# Tuning a minibinder against an AefR-like repressor domain

The target was a domain of an AefR-like transcriptional repressor from Acinetobacter baumannii. Its binding site was mostly helical, with leucine, isoleucine and phenylalanine side chains bordered by polar and charged ones. The binder was an 84-residue protein of three helices, with the first lying along the hydrophobic surface.

Target sequence: MNLQQSKVHSPYSFFNASHTRLQNQLVEFFQKAAQLGFIQADDPLYQTELLLTLLLGVRHHKVLLRIIPVPNAQEIDRFIRDAIDLFLLRYRH

Starting binder sequence: MSEEKVYTKLLTVSAIQTFIVYFASIDEGAEEVAKKLKKMKKKLLREVAEEIGEDAEELLELVEENFEEVDKELEEQAKKKKKK

Computed backbone of the complex, before any changes:
């Protein structure tokens, strides 16, 4: 039995486009923030990828696999606080 | 010092936006969380606008313009899902 090639009208193309736009906007944000002196300068793409890793981590993967439910707003607030604290520990002057 | 607080709030808005984007395609349970996150984002942006200095205003404008476009796109996708 062979895999059928099927035309997939999936959220992948929308999801991928919104992810790309968000990532580009974060790159622009870090670039401007370093230019204005709010944070140490570094590769803004690396800074974006680091922030995304801190925010999402393994938990996001587990949500996509439906191993755990989508976290509620209170849990997300905690994840955000922790990620920002760690990011700024590295990048504040 | 107040500009450091404003920058931290803008970074928080960016983090909230990340969760909104990354959870938008997950099951309908995620829509309620996304609504709450959008309210948190709007409240935080209003707080920033009241405290903003000249340097941070450029970052605020960047955040507001860029994320509004993504929010519109997500709303259009949500409408398409409702028809099915």
């Amino acid at each position: 039995m062979n895999l059928q090639q099927s035309k997939v009208h999936s959220p992948y193309s929308f999801f991928n486009a919104s992810h790309t736009r968000l990532q580009n906007q974060l790159v622009e944000f870090f670039q401007k923030a370093a230019q204005l002196g709010f944070i140490q300068a570094d590769d803004p793409l690396y800074q974006t990828e680091l922030l995304l890793t801190l925010l999402l981590g393994v938990r996001h993967h587990k949500v996509l696999l439906r191993i755990i439910p989508v976290p509620n707003a209170q849990e997300i607030d905690r994840f955000i606080r922790d990620a920002i604290d760690l990011f700024l520990l590295r990048y504040r002057h | 010092m107040s500009e450091e607080k404003v920058y931290t709030k803008l970074l928080t808005v960016s983090a909230i936006q990340t969760f909104i984007v990354y959870f938008a395609s997950i099951d309908e349970g995620a829509e309620e969380v996304a609504k709450k996150l959008k309210k948190m984002k709007k409240k935080l942006l209003r707080e920033v606008a009241e405290e903003i200095g000249e340097d941070a205003e450029e970052l605020l404008e960047l955040v507001e313009e860029n994320f509004e476009e993504v929010d519109k796109e997500l709303e259009e996708q949500a409408k398409k899902k409702k028809k099915k």

All structures and binding effects described here were computed, and none was measured in a laboratory. Each mutant was made from and compared with the parent, meaning the best design up to that point. Substitutions were always in the binder.

Mutant 1. Phenylalanine went in place of Leu37, which packed against target Ile76, and glycine in place of Glu58, which formed a salt bridge with target Lys32. Computed binding went down, and the starting design remained the parent. The ring reached target Ala73 and Ile80 as well as Ile76, but the salt bridge was gone. Glycine also tends to weaken helices, so it may have outweighed the added packing, though neither substitution was tested alone.

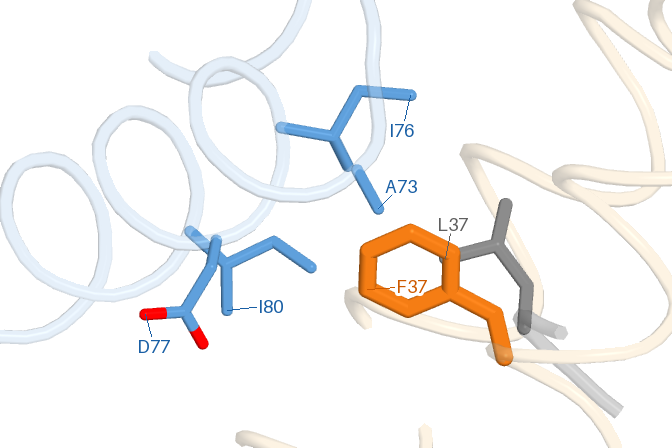
Phenylalanine (new side chain, orange) in place of Leu37 (old side chain, gray), with target Ala73, Ile76, Asp77 and Ile80 in blue. In every panel, a dashed line is a polar contact in that particular model; the text counts only contacts that most of the models share.

Mutant 2. Lysine was put in place of Glu3, which only grazed target Phe38 from the start of the first helix. The modelled interface improved, and this mutant became the parent. Lys3 lay against Phe38, while binder Gln77 gained a hydrogen bond to target Ser18. A long, positively charged side chain probably suited the aromatic ring better than a carboxylate did.

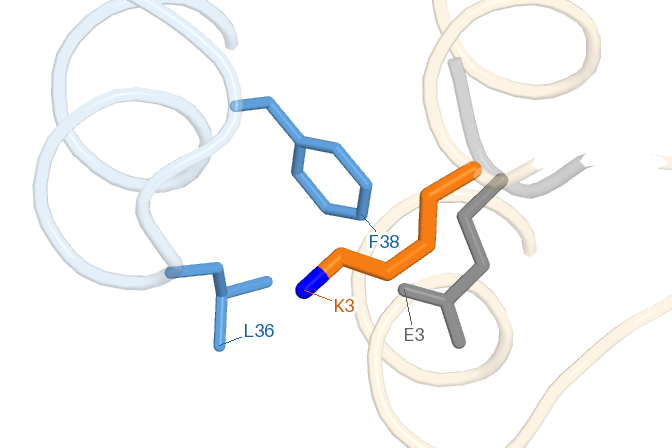
Lysine in place of Glu3, with target Leu36 and Phe38.

Mutant 3. Leucine in place of Gly29 altered a loop residue that had scarcely met target Val70. The substitution was predicted to be harmful and was dropped. Leucine merely brushed target Val70 and Ile76, and binder Phe23 lost its packing on Ile76. The loop may have needed glycine's backbone freedom.

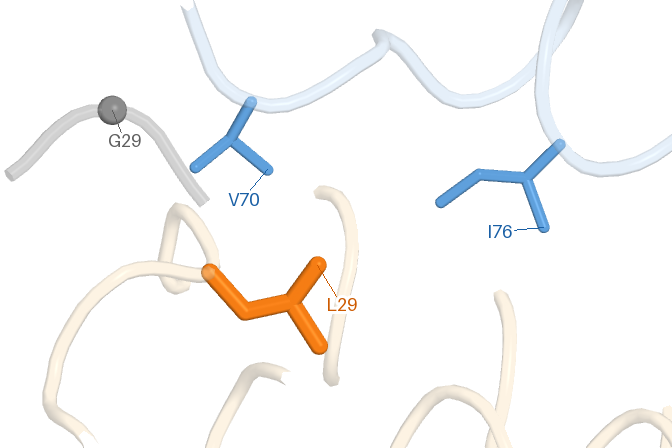
Leucine in place of Gly29, with the old binder overlaid on the new pose and target Val70 and Ile76 drawn.

Mutant 4. Near the end of the third helix, tyrosine went in place of Lys80, which had only fleeting contact with target Phe14. Computed binding hardly moved, so the parent stayed. The tyrosine found no lasting partner, suggesting that this position lay outside the working interface.

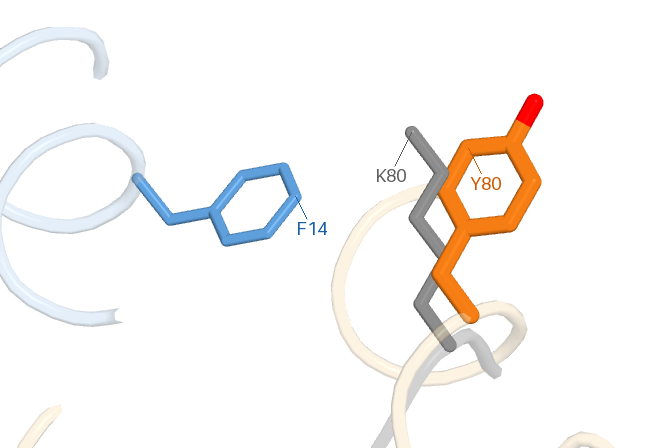
Tyrosine in place of Lys80, with target Phe14.

Mutant 5. Tryptophan was tried in place of Ile16, which rested on target Ile80. This was predicted to destabilize the complex and was not kept. The indole spread across target Ala73, Ile76, Asp77 and Ile80, but binder Leu11 lost target Leu88, and binder Val33 lost target Asn72 and Ala73. The large ring may have made its contacts by displacing others.

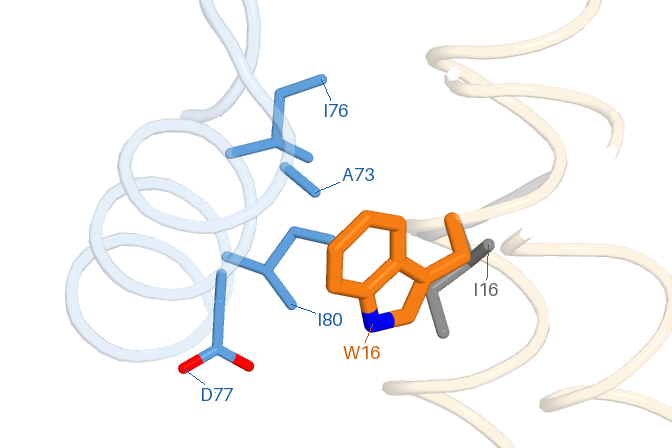
Tryptophan in place of Ile16, with target Ala73, Ile76, Asp77 and Ile80.

Mutant 6. Tyrosine went in place of Glu73, which packed on target Arg21 and formed a salt bridge with it. The swap was predicted to be harmless but no real gain, and the parent was retained. Tyrosine settled on target Ala17 and Ser18 instead, and binder Gln77 lost its hydrogen bond to Ser18. New packing apparently offset the lost polar contacts.

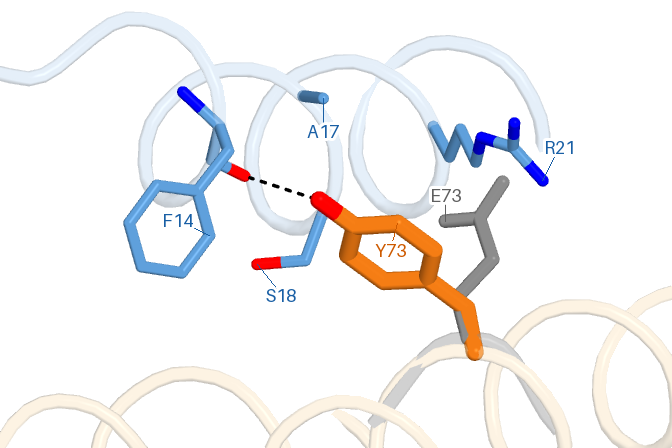
Tyrosine in place of Glu73, with target Phe14, Ala17, Ser18 and Arg21.

Mutant 7. Arginine in place of Lys3, which lay on target Phe38, was combined with glutamine in place of Asn66. The asparagine had packed on target Gln25, bonded to it through the binder's backbone, and hydrogen-bonded to target Glu28. The pair was predicted to stabilize the complex, and both passed into the new parent. Arg3 kept Phe38 and added hydrogen bonds to the backbone of target Leu36 and Gly37. Gln66 traded the Glu28 bond for one to the backbone of Gln25, whose partners now included binder Glu69. Longer reach to the target's backbone plausibly helped, but the credit could not be divided.

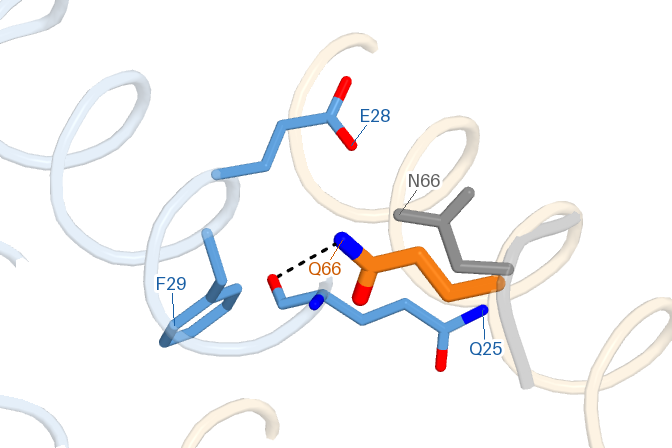
Glutamine in place of Asn66, with target Gln25, Glu28 and Phe29.

Mutant 8. Phenylalanine was put in place of Tyr22, which sat among target His19, Leu22, Leu56 and His60 and hydrogen-bonded to target Gln23. Computed binding fell sharply, and tyrosine was kept. Phenylalanine packed against the same residues but could not bond to Gln23. Since only a hydroxyl had been removed, that group probably anchored the ring in a partly polar pocket.

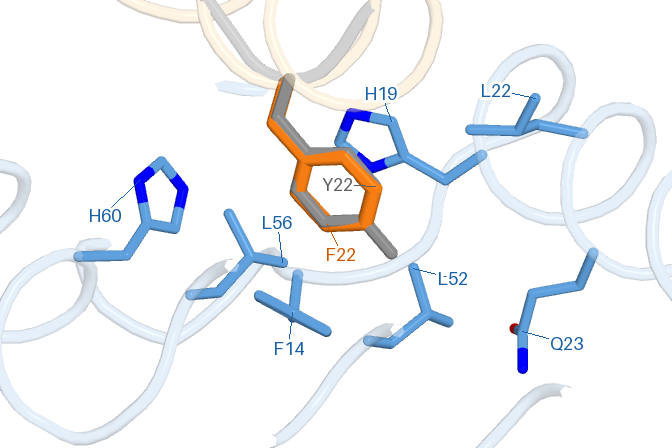
Phenylalanine in place of Tyr22, with target residues including His19, Leu22, Gln23, Leu56 and His60.

Mutant 9. Tyrosine went in place of Ala24, which had no stable target contact, and isoleucine in place of Leu74, which just grazed target Ser18. The modelled interface deteriorated severely, and both were discarded. Neither residue gained a partner, so their own contacts did not explain the loss. Binder Phe19 and Phe23 slipped off target Leu56 and Ile76, respectively, perhaps because the binder's internal packing was disturbed.

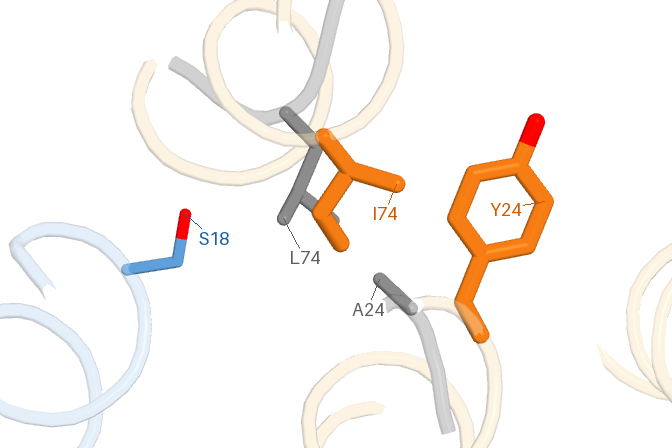
Tyrosine in place of Ala24 and isoleucine in place of Leu74, with target Ser18.

Mutant 10. Leucine in place of Tyr22, the partner of target Gln23, came with asparagine in place of Gln66, which bonded to the backbone of target Gln25. Together they were predicted to be harmful, leaving the parent unchanged. The leucine touched target His19, Leu56 and His60 but lost target Leu22 and Gln23. Asparagine regained target Glu28 while giving up the bond to Gln25's backbone. The result again fitted a need for the tyrosine hydroxyl, although the second substitution blurred the comparison.

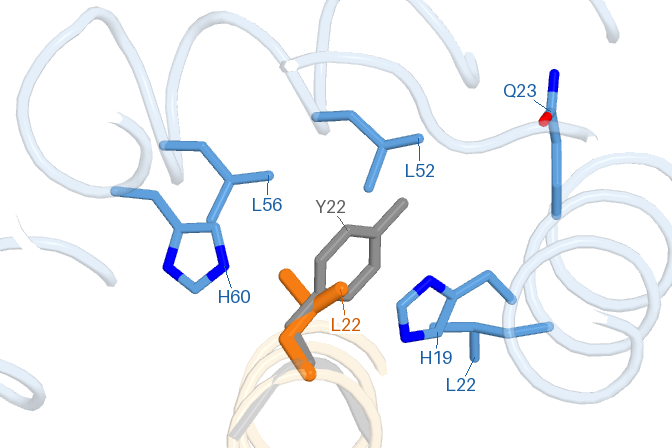
Leucine in place of Tyr22, with target His19, Leu22, Gln23, Leu52, Leu56 and His60.

Mutant 11. Phenylalanine went in place of Thr18, which packed on target Leu22 and Leu55, and tyrosine in place of Phe23, which touched target His60, Val70, Pro71 and Ile76. Computed binding went down, and neither was carried forward. The new phenylalanine exchanged Leu55 for target Leu52 and Leu56, and the tyrosine exchanged His60 for target Val63. Binder Val21 also lost target Ser18 and His19. Extra bulk at either position may have shifted the first helix.

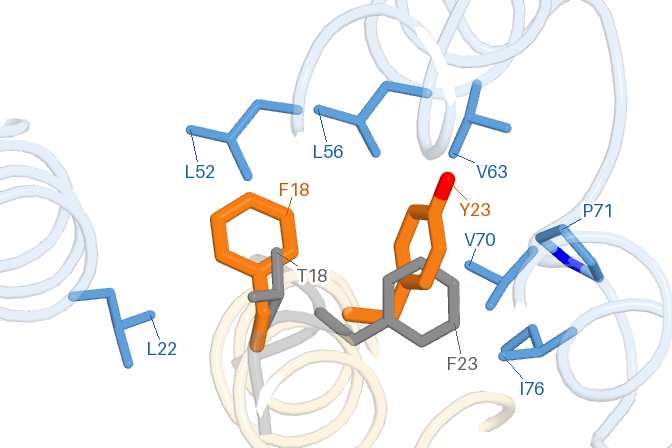
Phenylalanine in place of Thr18 and tyrosine in place of Phe23, with target Leu22, Leu52, Leu56, Val63, Val70, Pro71 and Ile76.

Mutant 12. Leucine was tried in place of Ala15, which rested on target Leu55 and Ile80, along with methionine in place of Gln66, the partner of target Gln25. The modelled interface deteriorated, so the parent stood. Leucine additionally reached target Leu51 and Ile84, but binder Tyr7 and Leu11 left target Leu88, and binder Arg3 lost its bond to target Gly37. Methionine could not replace glutamine's bond to the Gln25 backbone. Crowding, the missing amide or both could have been responsible.

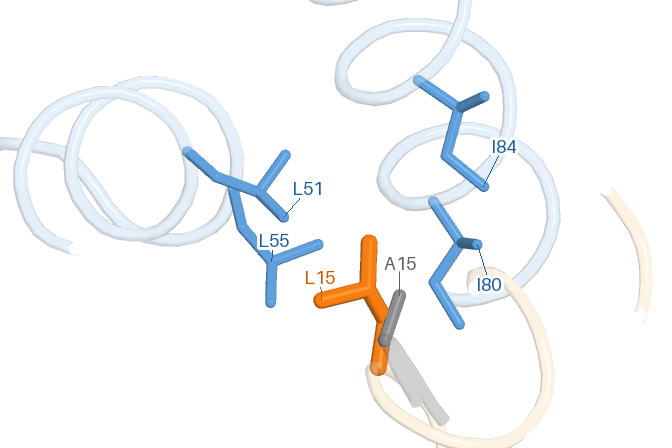
Leucine in place of Ala15, with target Leu51, Leu55, Ile80 and Ile84.

Mutant 13. Glutamine went in place of Ala56, which lay against target Phe38. The substitution was predicted to destabilize the complex and was set aside. Glutamine reached only the same ring, while binder Glu58 lost target Leu36 and binder Gln66 lost its bond to the backbone of target Gln25. The longer polar side chain may have nudged the third helix out of position.

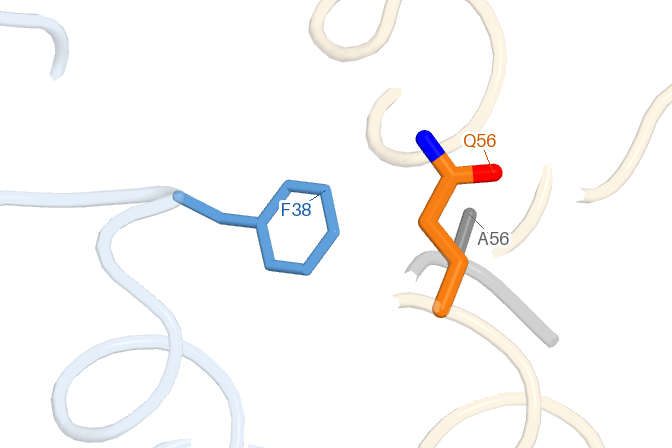
Glutamine in place of Ala56, with target Phe38.

Mutant 14. Glutamate in place of Leu62, which packed on target Glu28 and Lys32, was paired with phenylalanine in place of Glu69, which hydrogen-bonded to target Gln25. Computed binding dropped steeply, and both were rejected. Glu62 formed a salt bridge with Lys32 but left Glu28, and Phe69 lay on target Arg21 without bonding to Gln25. Repulsion from Glu28 and the lost hydrogen bond were both plausible causes.

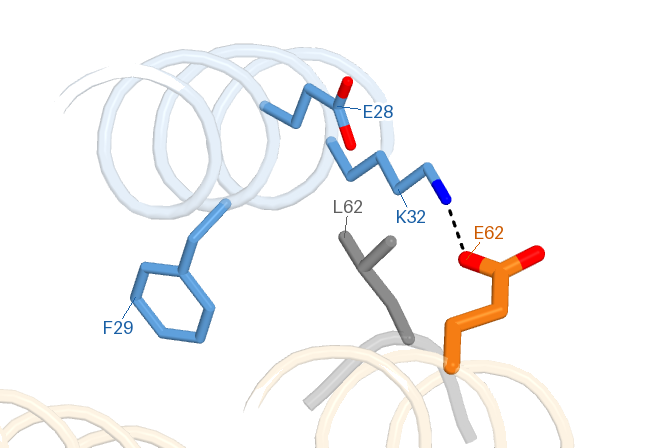
Glutamate in place of Leu62, with target Glu28, Phe29 and Lys32.

Mutant 15. In the second helix, asparagine was put in place of Ala30, which touched target Val70. This was predicted to be very harmful, and alanine stayed. Asparagine still packed on Val70, so the contacts said little about so large a loss. An amide pressed against a hydrophobic residue, with no hydrogen bond to the target in return, may have been costly, and asparagine also favors helices less than alanine does.

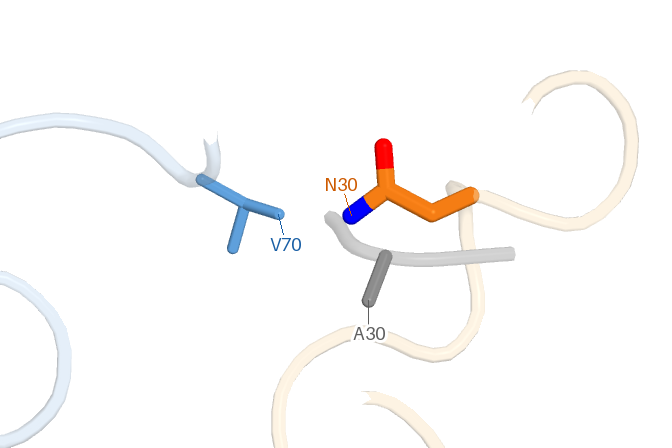
Asparagine in place of Ala30, with target Val70.

Mutant 16. Asparagine went in place of Ser14, which lay just at the edge of contact with target Leu26 and Phe29. Computed binding went up, making this the new parent. Asn14 packed on Leu26, and binder Gln66 picked up a hydrogen bond to target Glu28. The asparagine made no hydrogen bond to the target itself, so its modest extra size probably helped by filling a gap.

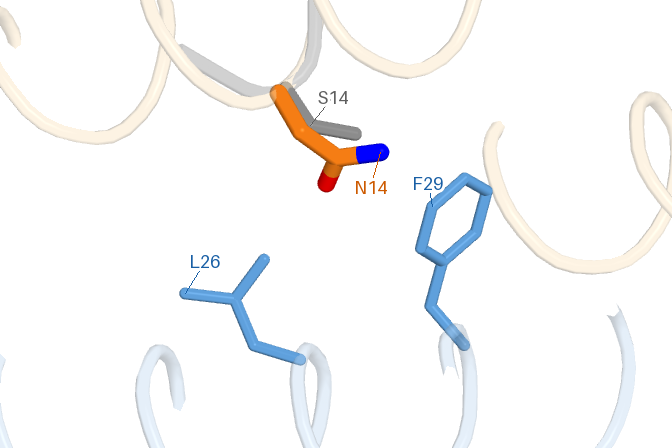
Asparagine in place of Ser14, with target Leu26 and Phe29.

Mutant 17. Arginine was tried in place of Met40, which hardly reached target Asp77. Computed binding stayed about level, and the parent was kept. Arginine formed a salt bridge with Asp77 and a hydrogen bond to the backbone of target Ala73. Their value may have been cancelled by the cost of desolvating and immobilizing a flexible, charged side chain.

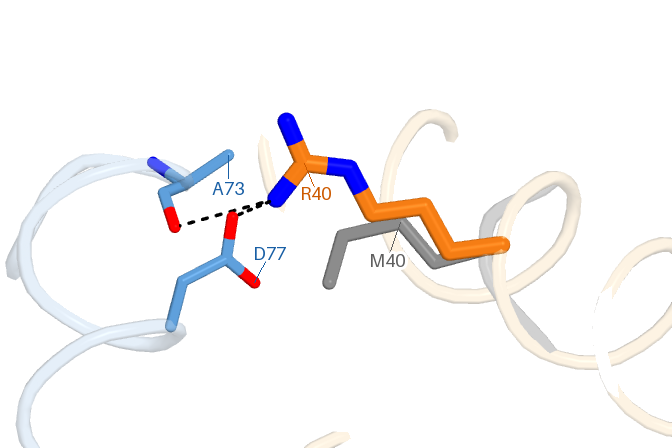
Arginine in place of Met40, with target Ala73 and Asp77.

The best design overall was mutant 16, with arginine in place of the original Glu3, asparagine in place of Ser14 and glutamine in place of Asn66. Its interface was modelled with confidence, and its predicted binding was far better than that of the starting design.

Final binder sequence: MSREKVYTKLLTVNAIQTFIVYFASIDEGAEEVAKKLKKMKKKLLREVAEEIGEDAEELLELVEEQFEEVDKELEEQAKKKKKK

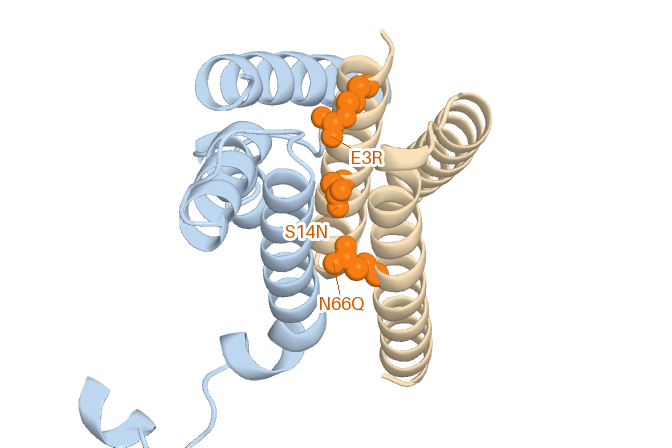
The final complex, with the target pale blue, the binder pale orange and the side chains that differ from the start shown as orange spheres.

The predictions favored a closely fitted, largely hydrophobic first helix. Binder Tyr7, Leu10 and Leu11 covered the patch around target Phe29, Phe30 and Leu88, while Ala15, Thr18, Phe19 and Phe23 followed the surface from target Leu55 toward Ile76 and Val70. The clearest preferences were tyrosine at binder position 22, with its hydroxyl reaching target Gln23, and asparagine over serine at 14, against target Leu26.

Around that core, they favored a long basic side chain at binder position 3, beside target Phe38, and the best design paired arginine there with Gln66 and Glu69 bonding to target Gln25. Binder Leu59 and Leu62 supplied packing near target Lys32. Small residues were preferred at binder positions 29, 30 and 56.

The predictions argued against removing the Tyr22 hydroxyl, putting longer polar side chains in place of Ala30 or Ala56, and adding bulk along the first helix at position 16 or, less certainly, at 15, 18, 23 and 24. Larger side chains often touched more of the target while computed binding fell, and a new salt bridge was not enough to raise it.